# A helical minibinder for a Leucobacter histidine kinase

The target, a histidine kinase from Leucobacter or possibly one domain of it: MSTARSVSGELILAVADQDAAKIHTLLHEIATGHLNATTVILELAAACAGLAELARGEGWRDQMNLAILATQVDSQLDDTIRSEGME

The starting binder, 64 residues long: KKKKKKKAKKAAIKAAKEREKFAKKILKEIEEKVENEEEKIIAILILEVIILFLTLKIIFLSSD

Structure prediction before any mutation:
């Protein structure tokens, strides 16, 4: 039985390896309700933060805040993340 | 030391850009191939989050 943490890790590896078949399989498992999509997103965010801290150490938060400002990505992505987190 | 650190940083940025481009390709495949609307929406959402994290990583690495 897969967990949200293990699936998030497998997604990271599949993207790094550019393994399209694995990505499609993992996304299908999440989409069919076998796993909680919100939990998977939170596990990915935690991994991102951990890797950023390892890569930069002190000051990684300030650099991440600058990167966030630079992206100014669509509010729909932010709305979707917030909507799932409200549940 | 300084030059080796910059070379490794440039390689990391290049790898992140390649992975972002790859993830966007998968996004298009899902939009074209997945028929179930609920499945499509969830998969697109998760991929968009991954693409956002890759974009942030690229900017994060480039802002040094």
């Amino acid at each position: 039985m897969s967990t949200a943490r293990s699936v998030s890790g497998e997604l990271i590896l599949a993207v790094a390896d550019q393994d399209a078949a694995k990505i499609h399989t993992l996304l299908h498992e999440i989409a069919t309700g076998h796993l909680n999509a919100t939990t998977v997103i939170l596990e990915l965010a935690a991994a991102c933060a951990g890797l950023a801290e390892l890569a930069r150490g002190e000051g990684w938060r300030d650099q991440m805040n600058l990167a966030i400002l630079a992206t100014q990505v669509d509010s729909q992505l932010d709305d979707t993340i917030r909507s799932e987190g409200m549940e | 030391k300084k030059k080796k650190k910059k070379k490794a940083k440039k390689a990391a940025i290049k790898a992140a850009k390649e992975r972002e481009k790859f993830a966007k390709k998968i996004l298009k495949e899902i939009e074209e191939k997945v028929e179930n609307e609920e499945e499509k929406i969830i998969a697109i959402l998760i991929l968009e989050v991954i693409i956002l994290f890759l974009t942030l990583k690229i900017i994060f690495l480039s802002s040094d």

The site is mostly helical and largely nonpolar. Helix 1 of the binder lies near target Val15, Ala16 and Ala20, while helix 2 runs from target Leu27 and Ala31, past Ile41 and Leu44, to Arg56 and Ala67. All structures and outcomes here are computed predictions, and none has been measured experimentally.

Each design makes substitutions in the template, the best binder so far, and is compared with it.

## 1. A43K + F53L

Binder Ala43 touches target Leu27, and Phe53 rests against target Leu44 and Ala45. The design ranks better and becomes the template. Lys43 extends to target His28 and Ala31 as well, probably using its long hydrocarbon stem as a packing surface. Leu53 keeps target Leu44 and exchanges Ala45 for Cys48. Either substitution could explain the gain.

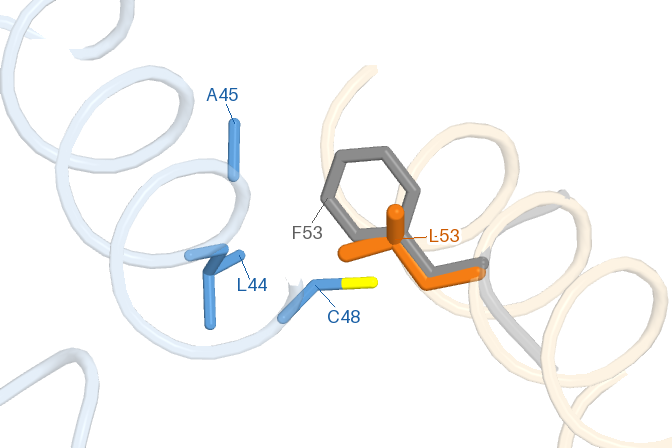
F53L beside target Leu44, Ala45 and Cys48, with the old side chain gray, the new one orange and the target blue. Dashes in these pictures mark polar contacts in a single prediction; only those that persist from model to model count as bonds in the text.

## 2. E18G + I42T + L52Y

In the binder, Glu18 grazes target Gln18, Ile42 meets target Ile30 and Ala31, and Leu52 has no stable partner. The predicted effect is positive, so all three are carried forward. Gly18 remains marginal and Thr42 keeps only Ala31, but Tyr52 reaches target Thr71. That added contact is a plausible, though not isolated, source of the improvement.

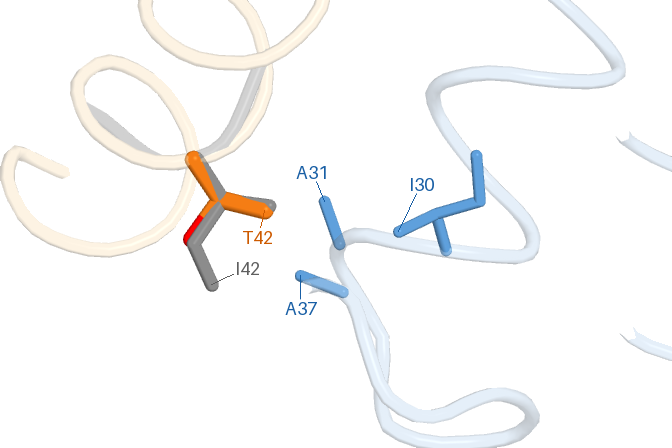
I42T near target Ile30, Ala31 and Ala37.

## 3. F22D + I46V + I59V

Binder Phe22 covers target Gln18, Ala20 and Ile23; Ile46 meets target Leu27, Ile30 and Ile41; and Ile59 meets target Ala67, Ala70 and Thr71. This design ranks far worse. Asp22 trades the ring's packing for a hydrogen bond to Gln18, while Val46 loses Ile41 and Val59 loses Thr71. New contacts from binder Arg19 and Ile26 apparently cannot offset the thinner nonpolar cover.

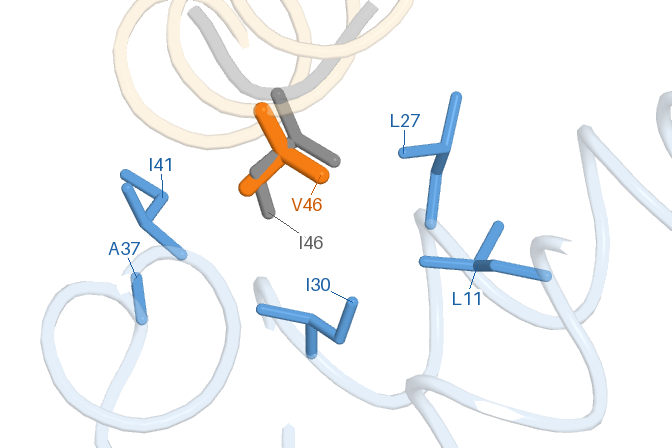
I46V among target Leu11, Leu27, Ile30, Ala37 and Ile41.

## 4. R19E + K43L + F60S

Binder Arg19 lies against target Val15 and Ala16, hydrogen-bonding to the Ala16 backbone. Lys43 spans target Leu27, His28 and Ala31, and Phe60 sits among target Ala52, Arg56, Gln63 and Met64. The predicted effect is strongly negative, and the binder cannot be reliably placed. Glutamate cannot donate arginine's hydrogen bond and serine fills little of the ring's space, so both are suspects.

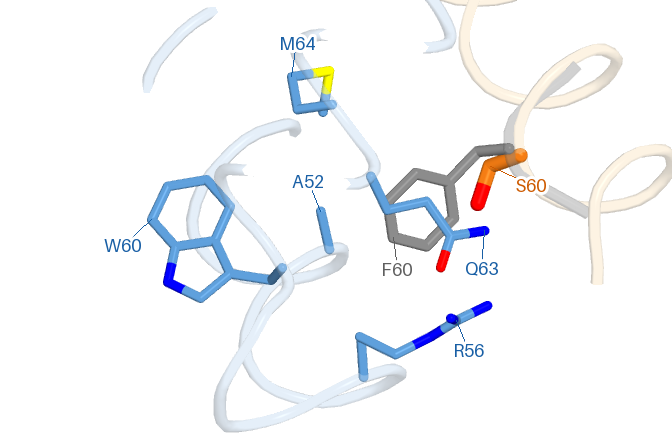
F60S overlaid on the template's pose, with target Ala52, Arg56, Trp60, Gln63 and Met64.

## 5. R19K + L53R + I59L

The substitutions replace binder Arg19 at target Val15 and Ala16, Leu53 at target Leu44 and Cys48, and Ile59 at target Ala67, Ala70 and Thr71. The result ranks far worse, with no dependable binding geometry. Arg53 would bring a charge into a nonpolar patch, a likely cost that cannot be separated from the other changes.

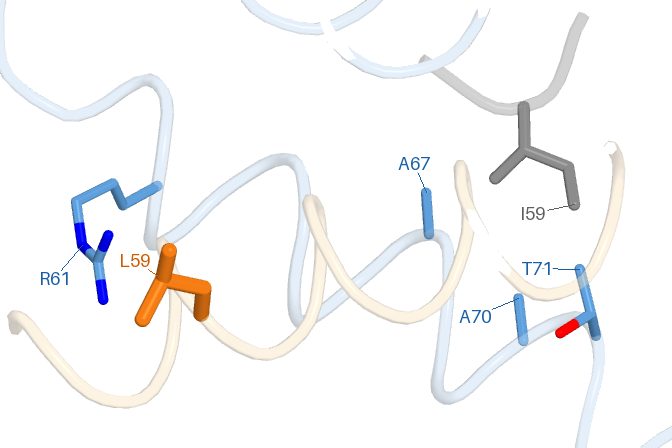
I59L superimposed on the template's pose, near target Arg61, Ala67, Ala70 and Thr71.

## 6. R19M + I50N

Binder Arg19 bonds to the target's Ala16 backbone, and Ile50 nestles among target Leu11, Val15 and Leu44. The pair has a large negative predicted effect and leaves the pose uncertain. Methionine lacks a side-chain hydrogen-bond donor, and asparagine's amide would probably find no partner among those hydrocarbon groups.

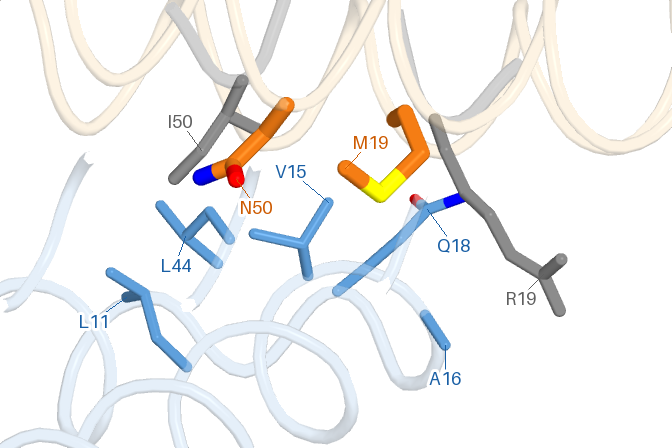
R19M + I50N laid onto the template's pose, with target Leu11, Val15, Ala16, Gln18 and Leu44.

## 7. R19L + D64V

Binder Arg19 contacts target Val15 and Ala16, while the terminal Asp64 only brushes target Arg56 and Gln63. The design ranks far worse, and no trustworthy complex emerges. Asp64's light contact makes Arg19 the likelier loss, although removing a negative charge near target Arg56 could also matter.

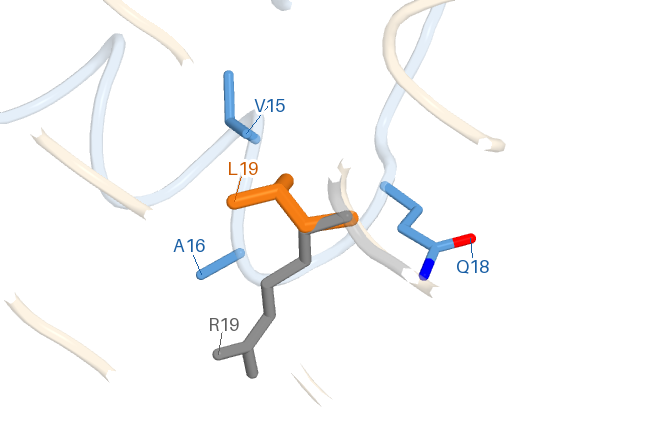
R19L placed on the template's pose, beside target Val15, Ala16 and Gln18.

## 8. I41S + V49T

Binder Ile41 makes no lasting target contact, and Val49 leans on target Ile41. With these substitutions the design ranks better and takes over as the template. Ser41 stays clear of the target, Thr49 keeps the contact of the similarly shaped valine, and binder Thr42 picks up target Ile30. These small differences do not clearly explain the gain.

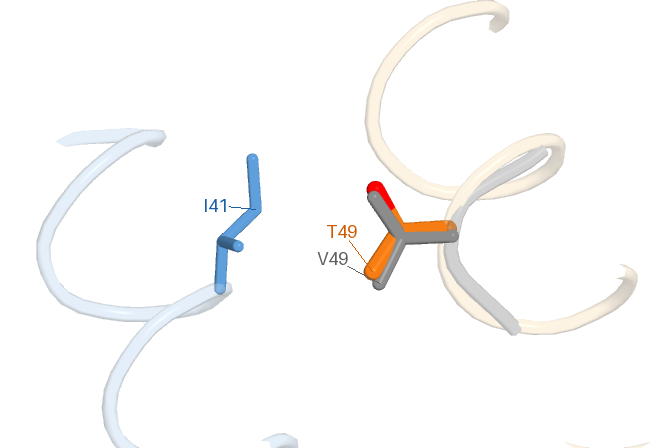
V49T next to target Ile41.

## 9. A23L + L27I + I59F

Binder Ala23 and Leu27 have no consistent target partners, while Ile59 lies over target Ala67, Ala70 and Thr71. The predicted effect is positive, and the template adopts all three. Leu23 reaches target Val15, Phe59 adds target Asp74, and Ile27 stays out of the interface. Small alanines on the target helix probably leave room for a flat ring. The added packing may outweigh the loss of target Ile30 by binder Thr42 and Ile46.

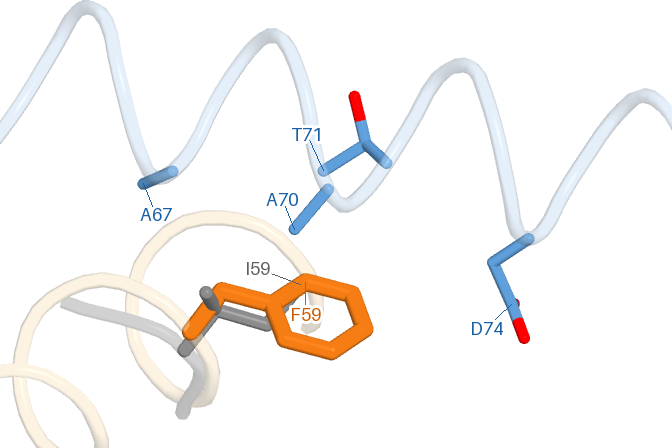
I59F with target Ala67, Ala70, Thr71 and Asp74.

## 10. E48T + I50L + L56F

Binder Glu48 has no regular partner, Ile50 touches target Leu11, Val15 and Leu44, and Leu56 touches target Met64, Ala67 and Ile68. The combination ranks far worse. Thr48 gains nothing, and Leu50 keeps only Leu44, suggesting that branching matters here. Phe56 retains its neighbors, but its bulk may displace the helix: binder Phe59 moves from target Thr71 and Asp74 toward Leu66, and binder Phe60 loses a backbone hydrogen bond to target Gln63.

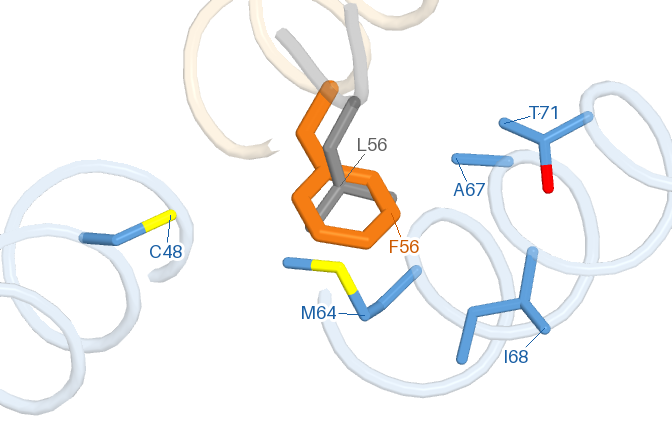
L56F among target Cys48, Met64, Ala67, Ile68 and Thr71.

## 11. L56F + K57A

Binder Leu56 fits against target Met64, Ala67 and Ile68, whereas Lys57 makes no persistent contact. The predicted effect is strongly negative, with no credible pose. Since this design shares L56F with the previous one, crowding by the ring is the simplest inference.

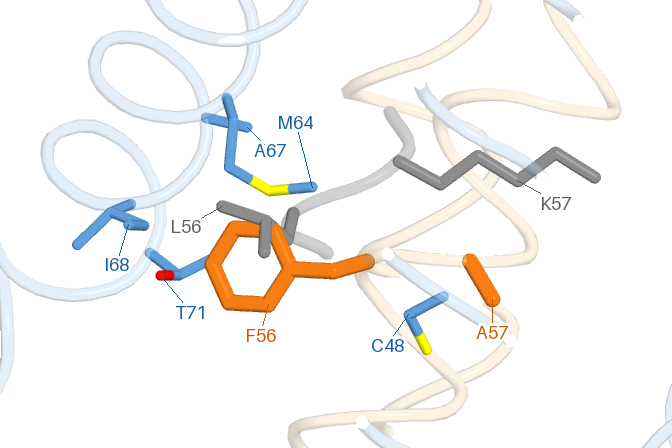
L56F and K57A with target Cys48, Met64, Ala67, Ile68 and Thr71.

## 12. L45V + I50W + F59W

Binder Leu45 rests on target Ile41, Ile50 meets target Leu11, Val15 and Leu44, and Phe59 stretches from target Ala67 to Asp74. The design ranks far worse. Val45 hardly reaches Ile41, Trp50 adds target Ile12, and Trp59 loses Asp74. Binder Arg19 also loses its hydrogen bond to target Ala16. The large indoles may shift the binder, so that touching more residues need not mean a better fit.

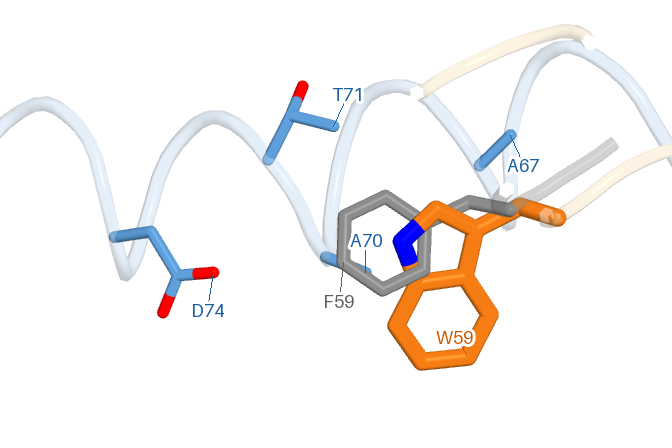
F59W beside target Ala67, Ala70, Thr71 and Asp74.

## 13. R19K + F59I + F60Y

Binder Arg19 bonds to target Ala16, Phe59 covers target Ala67, Ala70, Thr71 and Asp74, and Phe60 sits among target Ala52, Arg56, Gln63 and Met64. Here the predicted effect is negative. Lys19 keeps the packing without the hydrogen bond, and Ile59 gives up Asp74. Tyr60 retains its neighbors, bonds to the Ala52 backbone and moves its own backbone bond from Gln63 to Arg56. These polar contacts apparently do not repay the losses.

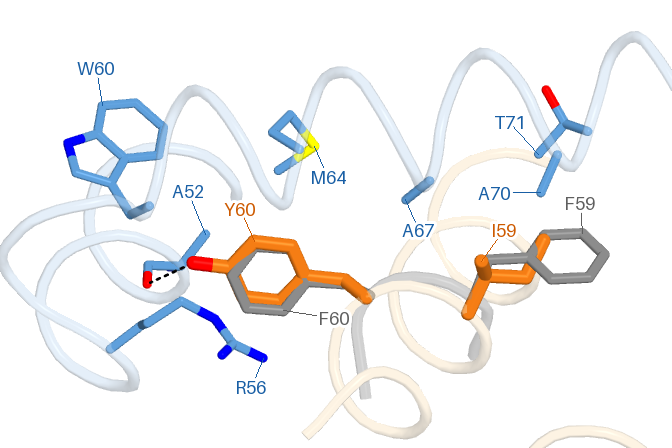
F60Y and F59I with target Ala52, Arg56, Trp60, Met64, Ala67, Ala70 and Thr71.

## 14. Y52V + F60L

Binder Tyr52 both touches and hydrogen-bonds to target Thr71, and Phe60 occupies the space between target Ala52, Arg56, Gln63 and Met64. The design ranks far worse, and its placement is unreliable. Valine is probably too short for Thr71, and leucine may underfill the ring's site.

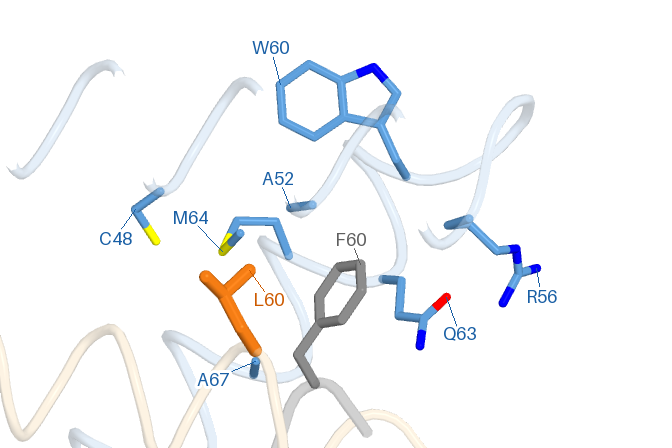
F60L overlaid on the template's pose, with target Cys48, Ala52, Arg56, Trp60, Gln63, Met64 and Ala67.

## 15. R19Y + I26V

Binder Arg19 meets target Val15 and Ala16, and Ile26 touches target Ala20. The predicted effect is roughly neutral, so the template stands. Tyr19 lacks the hydrogen bond but extends its packing to target Gln18, while Val26 only skims target Ala20, Ile23 and His24. Arginine is therefore not indispensable, perhaps because a broad ring compensates for the missing bond.

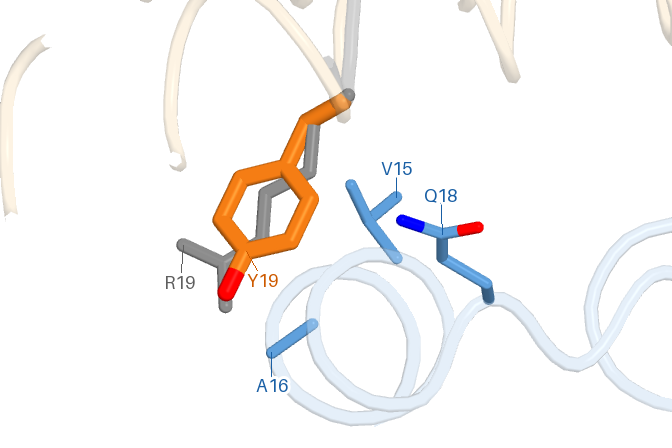
R19Y beside target Val15, Ala16 and Gln18.

## 16. I30Y + E39K + I46F

Binder Ile30 touches target His24, Glu39 touches target Ala31, and Ile46 sits among target Leu27, Ala37 and Ile41. This design ranks far worse and yields no convincing pose. Phe46 may overfill its site, but the charge reversal and the new tyrosine could also contribute.

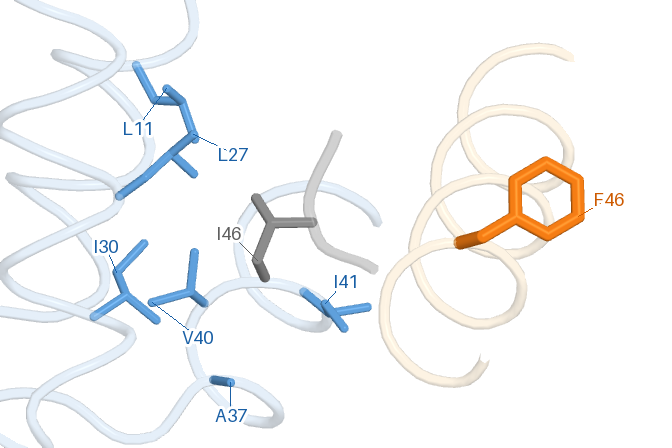
I46F laid onto the template's pose, among target Leu11, Leu27, Ile30, Ala37, Val40 and Ile41.

## What the target asks of a binder

Design 9 is the best overall, ranking far better than the start, with a confidently predicted interface. It carries E18G + A23L + L27I + I41S + I42T + A43K + V49T + L52Y + F53L + I59F.

Its sequence: KKKKKKKAKKAAIKAAKGREKFLKKIIKEIEEKVENEEEKSTKILILETIIYLLTLKIFFLSSD

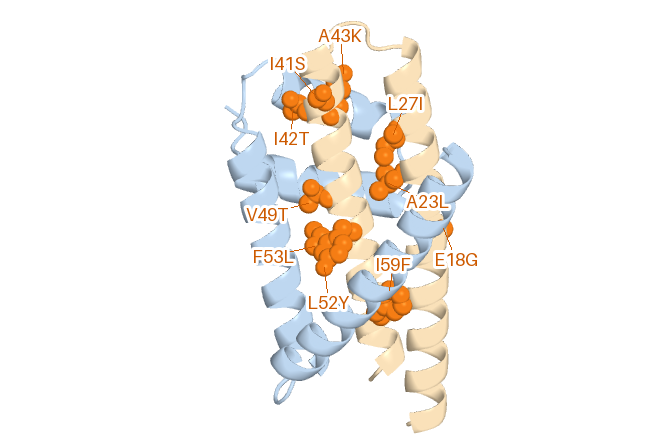
The final complex, with the target pale blue, the binder pale orange and side chains that differ from the start as orange spheres.

Because substitutions were always combined, the preferences at individual positions are inferences. The predictions favor a medium-sized aliphatic core on binder helix 2: Ile46 against target Leu27 and Ile41, Ile50 against Leu11, Val15 and Leu44, Leu53 against Leu44 and Cys48, and Leu56 against Met64 and Ile68. Rings suit the far end of that helix, with Tyr52 at target Thr71, Phe59 over Ala67 and Ala70, and Phe60 beside Arg56 and Met64.

On binder helix 1, the predictions favor arginine or possibly tyrosine at 19, Phe22 over target Ala20 and Ile23, and Leu23 at target Val15. At the interface's edge, binder Thr42, Lys43 and Thr49 show that polar side chains can be accommodated. They disfavor rings at binder positions 46, 50 and 56, polar or charged groups at 50 and 53, and smaller side chains at 22, 46 and 60.